Mutating a nanobody against a YraN family protein

The target is a YraN family protein from Reinekea: MTSGHLQTGSASEDIALAHLEEHGLILVDKNVRFKAGEIDLICLDGKELVFVEVRFRKDERFGRAAETVTRAKQRKVIKAAALFLQSNRQWENHIMRFDVIGMNSHHEIEWIKGAFLATV

The starting nanobody, numbered sequentially along its chain, is: EVQLVESGGGTVQPGGSLRLSCEVSGTGFGIIRLGWDRQAPGKQRELVATITGKGYIRYADSVKGRFAISRDKDKNTVYLEMNNLKPEDTAVYYCDVVYIDLETSDVDRSWGQGTQVTVSS

A model of the two together, with the target as the first chain:
């Protein structure tokens, strides 16, 4: 039996982070919460500051995990990113990017870079 | 501008303990991540442990439960407490810093000169 991390949100985030780090990204912060929204992972990819939403799906019949991030959730993540930047002005000149990591019960990872844009 | 000074390496018997230190100095930067890499003879350098500015810690699987990374916020110093050392832990250990230049917003990464750890009977 593997550890007690049986497909929990925390376990999914740790697996996602390991994958991102294998591809050269550097963790800045994780589990950043504001009243208006939250961000699962914040990473650096070169000169880009990347806000990552981690999604776990057991059932893949109805599309990929990245496609399940609703407009409402996108707005919450975007709002949380804005609040993070207000408190962390050292990042104000970095290009922002919003990524989604989807994960299924077979531990297959789908990483969609630039999955959604900040408000237009 | 960022300067790294490692210390605390040495020779110990299997099962022994060592504590590594890395003092990070200089002005005009913010620390994003501190950590330790190691390189054994003839092997690729590997990341051993990291701690972020917010205190999030990660370890390589090979050292989990035996090594502990910590940071003294007042002195800008990162530590690696190594317990239950094994011959396979023999390597040069490098302090590893990711930082942001507060004037330019450029991000960079620096390593120290390294400190030797030898585990042998």
């Amino acid at each position: 039996m593997t550890s007690g991390h049986l497909q929990t949100g925390s376990a999914s985030e740790d697996i996602a982070l390991a994958h991102l780090e294998e591809h050269g990204l550097i963790l800045v912060d994780k589990n950043v919460r504001f009243k208006a929204g939250e961000i699962d992972l914040i990473c650096l990819d070169g000169k880009e500051l990347v806000f990552v939403e981690v999604r776990f799906r057991k059932d893949e019949r109805f599309g990929r995990a990245a496609e399940t991030v609703t407009r409402a959730k996108q707005r919450k993540v975007i709002k949380a990113a804005a609040l993070f930047l207000q408190s962390n002005r050292q990042w104000e000149n970095h290009i922002m990017r919003f990524d989604v990591i989807g994960m299924n019960s077979h531990h297959e990872i789908e990483w969609i870079k630039g999955a959604f844009l900040a408000t237009v | 501008e960022v300067q790294l000074v490692e210390s605390g390496g040495g020779t110990v018997q299997p099962g022994g303990s060592l504590r590594l230190s890395c003092e990070v100095s200089g002005t005009g930067f913010g620390i994003i991540r501190l950590g330790w890499d190691r390189q054994a003879p003839g092997k690729q350098r590997e990341l051993v442990a990291t701690i972020t500015g917010k205190g999030y810690i990660r370890y390589a699987d090979s050292v989990k439960g035996r090594f502990a990374i910590s940071r003294d916020k007042d002195k800008n110093t990162v530590y690696l407490e190594m317990n239950n050392l094994k011959p396979e832990d023999t390597a040069v250990y490098y302090c590893d810093v990711v930082y942001i230049d507060l004037e330019t917003s450029d991000v960079d990464r620096s390593w120290g000169q390294g400190t030797q750890v030898t585990v042998s009977s």

All structures and binding outcomes here are computed predictions, and none comes from an experiment.

1. What happens when the binder's CDR1 takes I to L at position 32 and R to L at position 33? The predicted effect is negative. One mutation moves a side-chain branch and the other removes a positive charge. Neither the starting design nor the mutant is placed reliably on the target, so contacts cannot explain the loss.

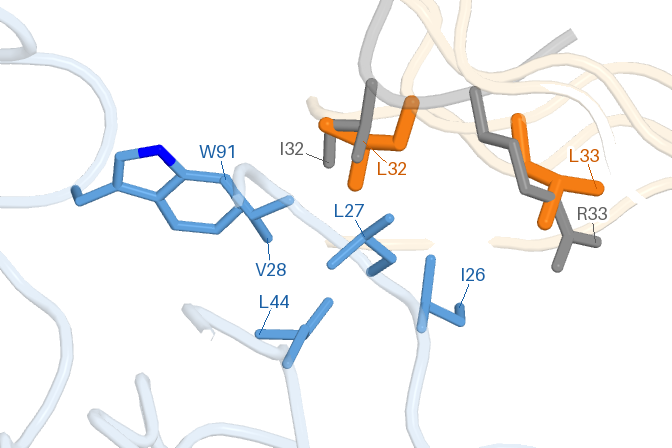
I to L at position 32 and R to L at position 33, with old side chains gray, new ones orange and target residues I26, L27, V28, L44 and W91 blue. The close-ups each come from a single predicted structure, whose polar contacts are dashed; only those that persist from model to model count as bonds in the text.

2. How does the starting design respond to R to I at position 58 in CDR2, with D to Y at position 106 in CDR3? The modelled interface deteriorates. Two charged side chains become more hydrophobic ones, the binding position remains uncertain, and this pair alone cannot show which is responsible.

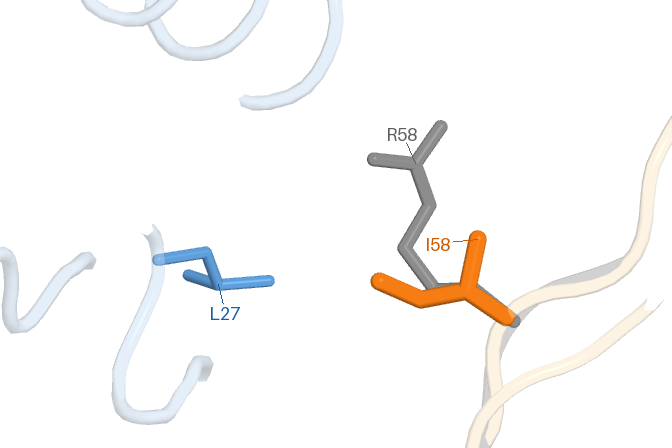
R to I at position 58 near target L27, with the old binder laid onto the new pose.

3. What about R to Y at position 58, together with I to L at position 100 in CDR3? The predicted effect is again negative, with no dependable contacts to inspect. Like the previous mutant, this one loses binder R58, which hints that the arginine matters.

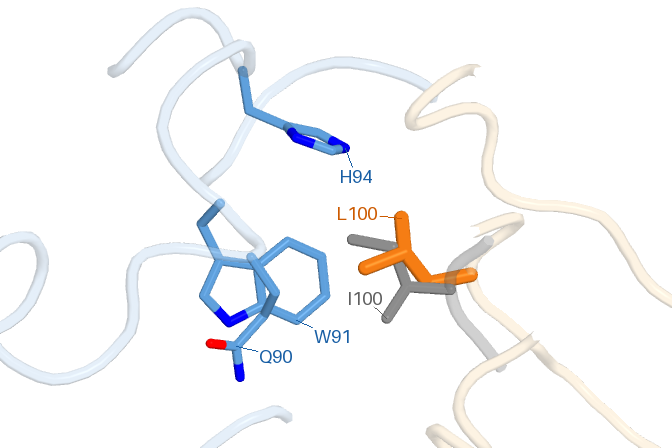
I to L at position 100, with target Q90, W91 and H94.

4. What does V to L at position 107 in CDR3 do? It makes the modelled interface deteriorate. Leucine is longer than valine and branches farther from the backbone, but without a settled pose the loss cannot be traced to either difference.

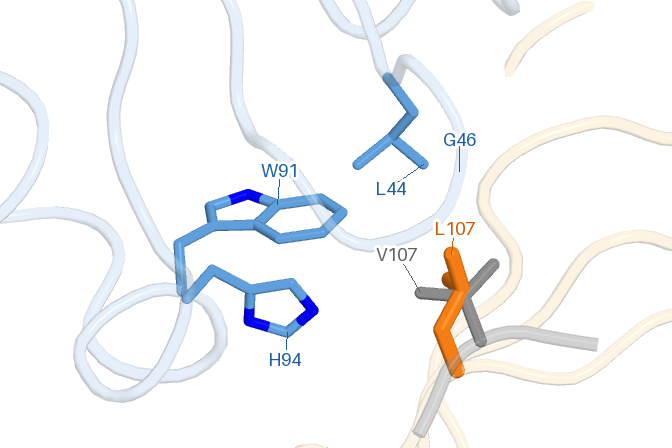
V to L at position 107, with target L44, G46, W91 and H94.

5. How does S to Y at position 105 in CDR3 fare? Its predicted effect is negative. Tyrosine keeps a hydroxyl but carries it on a bulky ring, and the binder's placement is too uncertain to say what that ring meets.

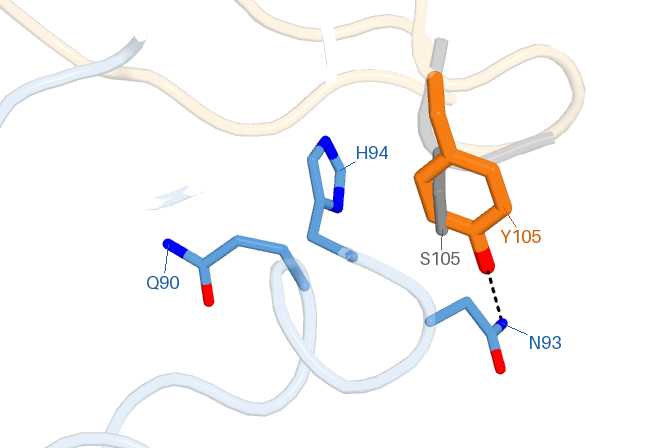
S to Y at position 105, with target Q90, N93 and H94.

6. What follows from I to T at position 100? The modelled interface deteriorates. Threonine keeps the branch near the backbone but is smaller and more polar. Lost hydrophobic surface is a possible cause, though no reliable contacts confirm it.

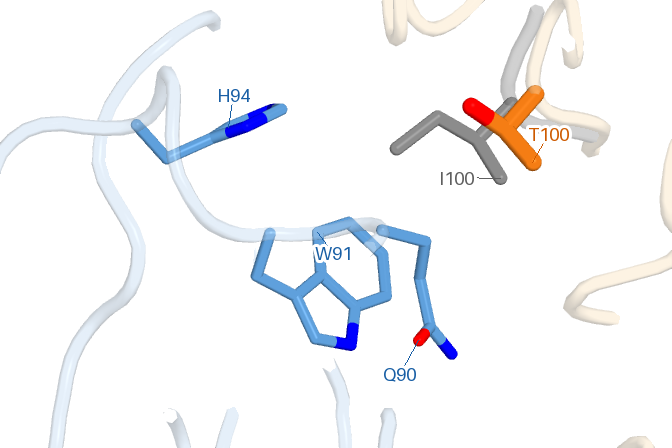
I to T at position 100, with target Q90, W91 and H94.

7. What if R to N at position 33 is combined with S to D at position 105? The pair has a negative predicted effect. Both mutations lower the binder's net charge, but with its orientation unresolved, neither can be tied to a particular interaction.

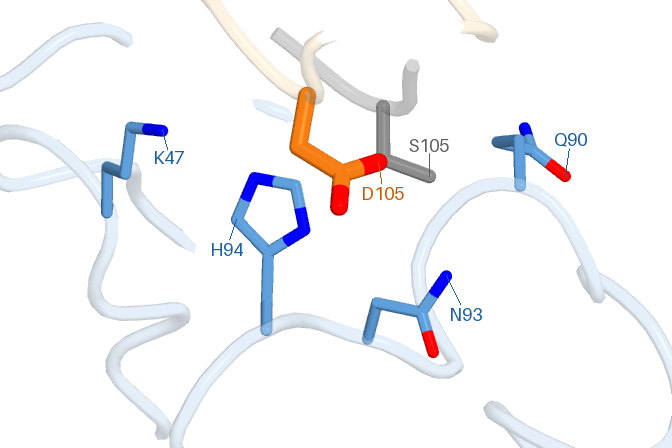
S to D at position 105, with target K47, Q90, N93 and H94.

8. How does S to Q at position 105 compare with the starting design? The modelled interface deteriorates, and the pose is still undefined. Tyrosine, aspartate and glutamine are all larger than serine, so a small residue may suit this position, although aspartate comes with a second mutation.

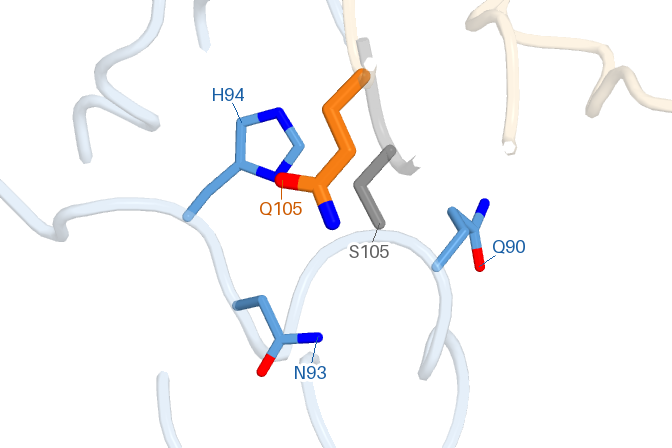
S to Q at position 105, with target Q90, N93 and H94.

9. What comes of reversing a charge, with R to E at position 58? The predicted effect is negative. There are no trustworthy contacts, but this single mutation strengthens the inference that the binder is better off keeping R58.

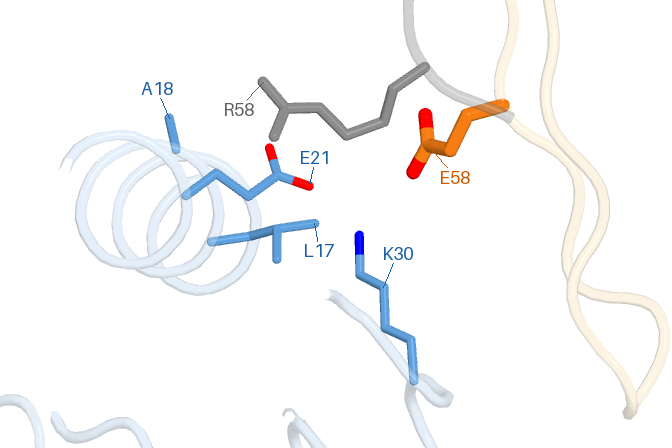
R to E at position 58, with target L17, A18, E21 and K30.

10. What does D to Y at position 106 do alone? The predicted effect is about neutral, so the starting design, still without a firm pose, remains the best design so far. This suggests that the second mutant's loss comes mainly from position 58.

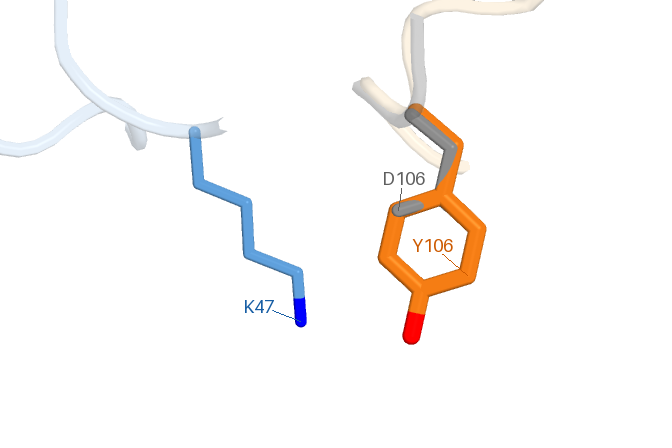
D to Y at position 106, with target K47.

11. What happens with G to A at position 53 in CDR2? The modelled interface improves, and the mutation is carried forward. The binder now has a defined pose, yet A53 makes no consistent contact with the target. Alanine allows fewer backbone conformations than glycine, so it may help indirectly by steadying the loop.

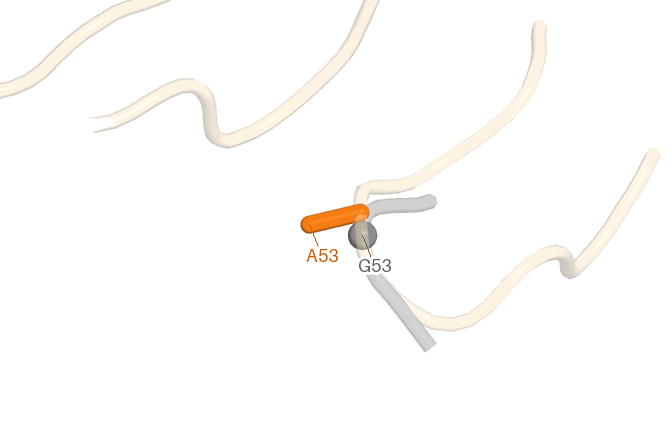
G to A at position 53, with no target residue close enough to be drawn.

12. With A53 in place, what do I to V at position 32 and Y to H at position 56 in CDR2 bring? The predicted effect is strongly positive, and both are kept. Binder V32 rests against target W91, as I32 does. Binder Y56 lies against target L27 and K30 and hydrogen-bonds to the K30 backbone. H56 keeps the K30 interactions but trades L27 for packing and a hydrogen bond with target D29, while binder K54 gains a hydrogen bond to target N88. A compact ring that donates hydrogen bonds plausibly suits the acidic D29, although the two mutations are not tested separately.

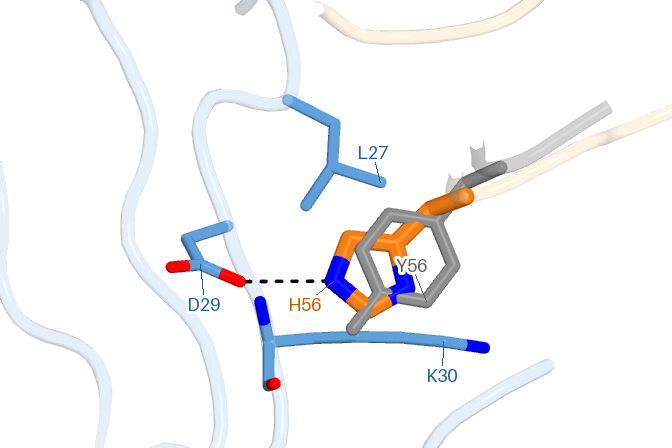
Y to H at position 56, with target L27, D29 and K30.

13. How does this design take K to H at position 54 and R to K at position 58, both in CDR2? The modelled interface deteriorates sharply, and both are dropped. In the best design so far, binder K54 lies against target D29 and hydrogen-bonds to N88, while binder R58 rests on target L17 and forms a salt bridge with E21. The mutant can no longer be placed reliably. Histidine is shorter than lysine and mostly uncharged, and lysine lacks arginine's broad, flat tip, so either mutation could undo these contacts.

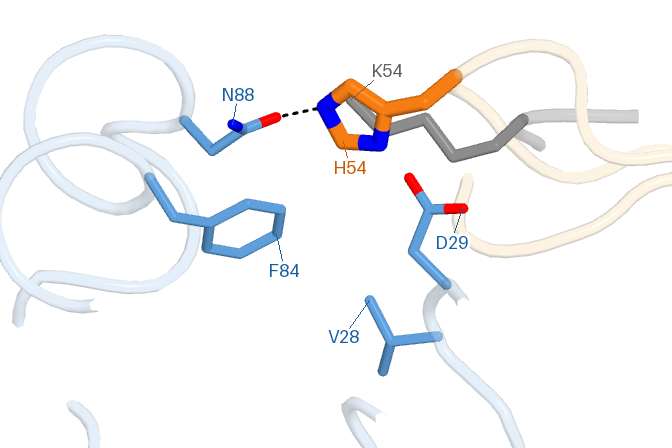
K to H at position 54, with target V28, D29, F84 and N88.

14. What results from G to S at position 30 in CDR1, with V to I at position 107? The predicted effect is positive, making this the best design so far. Binder S30 only grazes target Q90, where G30 has no lasting contact. Binder V107 sits against target L44 and W91, whereas I107 meets L44, K47 and H94, and binder I100 gains packing against H94 too. A fuller hydrophobic fit may explain the gain, though S30 could contribute. The earlier loss with leucine, in a different background, suggests that branching matters as well as size.

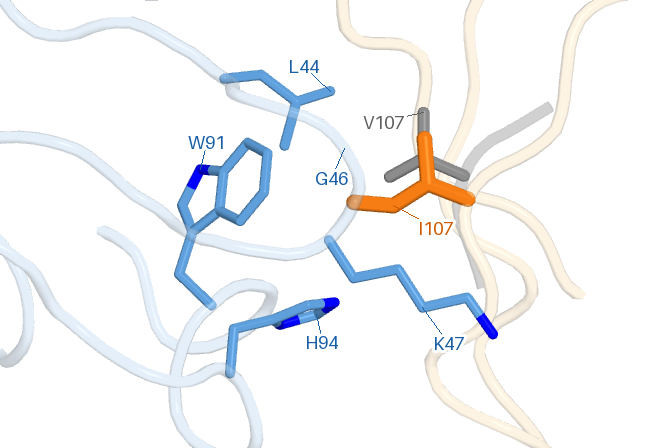
V to I at position 107, with target L44, G46, K47, W91 and H94.

15. What is the effect of D to M at position 106? The modelled interface deteriorates, so aspartate stays. Binder D106 forms a salt bridge with target K47, whereas methionine only lies against that lysine. Losing the charge pair is the likely cost. Tyrosine's earlier neutral result may differ because that design has no settled pose, and so no established bridge to lose.

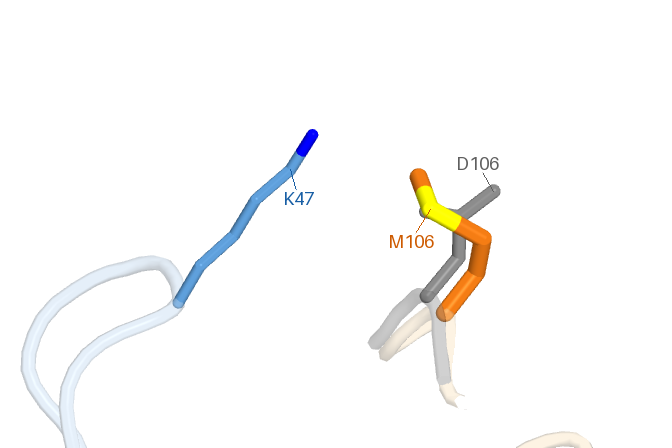
D to M at position 106, with target K47.

16. How does L to K at position 102 in CDR3 turn out? The modelled interface is essentially unchanged, and leucine is retained. Binder L102 just brushes target Q90 and lysine finds no regular partner, so this position probably contributes little.

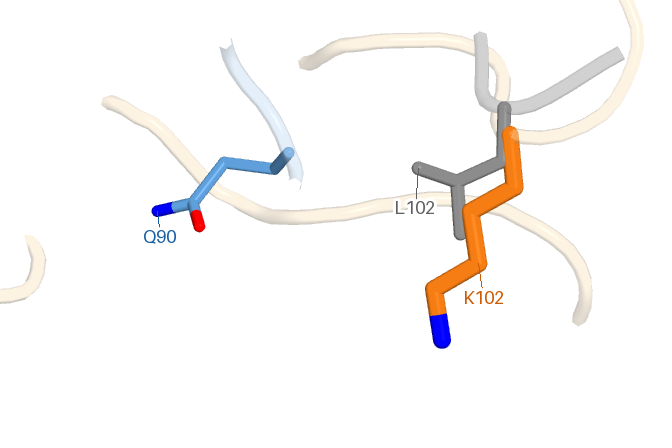
L to K at position 102, with target Q90.

The best design overall is mutant 14, whose modelled interface is confidently placed and greatly improved over the start. It carries the new residues S30, V32, A53, H56 and I107: EVQLVESGGGTVQPGGSLRLSCEVSGTGFSIVRLGWDRQAPGKQRELVATITAKGHIRYADSVKGRFAISRDKDKNTVYLEMNNLKPEDTAVYYCDVVYIDLETSDIDRSWGQGTQVTVSS

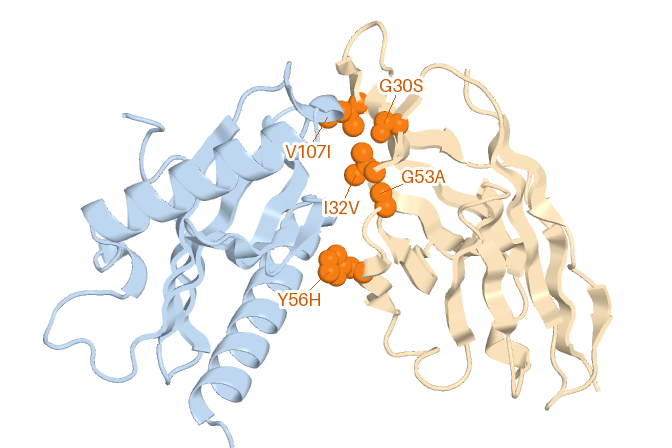
The final complex, with the target pale blue, the binder pale orange and side chains that differ from the start as orange spheres.

Against this target, the predictions favor a CDR2 that combines packing with polar contacts. Binder K54 reaches target D29 and N88, H56 hydrogen-bonds to target D29 while lying against L27 and K30, and R58 pairs with target E21 and rests on L17. Binder T52 adds packing on target L27, and alanine at position 53 appears to support the loop.

Elsewhere they mainly favor hydrophobic side chains branched near the backbone: binder V32 on target W91, V98 on target I26, I100 on target Q90, W91 and H94, and I107 on target L44, K47 and H94. Around these, binder R33 lies against target I26, the small S105 makes a backbone hydrogen bond to target H94, and the acidic D106 pairs with target K47.

The predictions argue against replacing binder R58, removing the charge at position 106 once its salt bridge exists, or changing K54 and R58 together. More tentatively, since those mutants lack reliable poses, they disfavor larger residues at position 105, threonine at 100, leucine at 107 and the tested pairs that replace R33.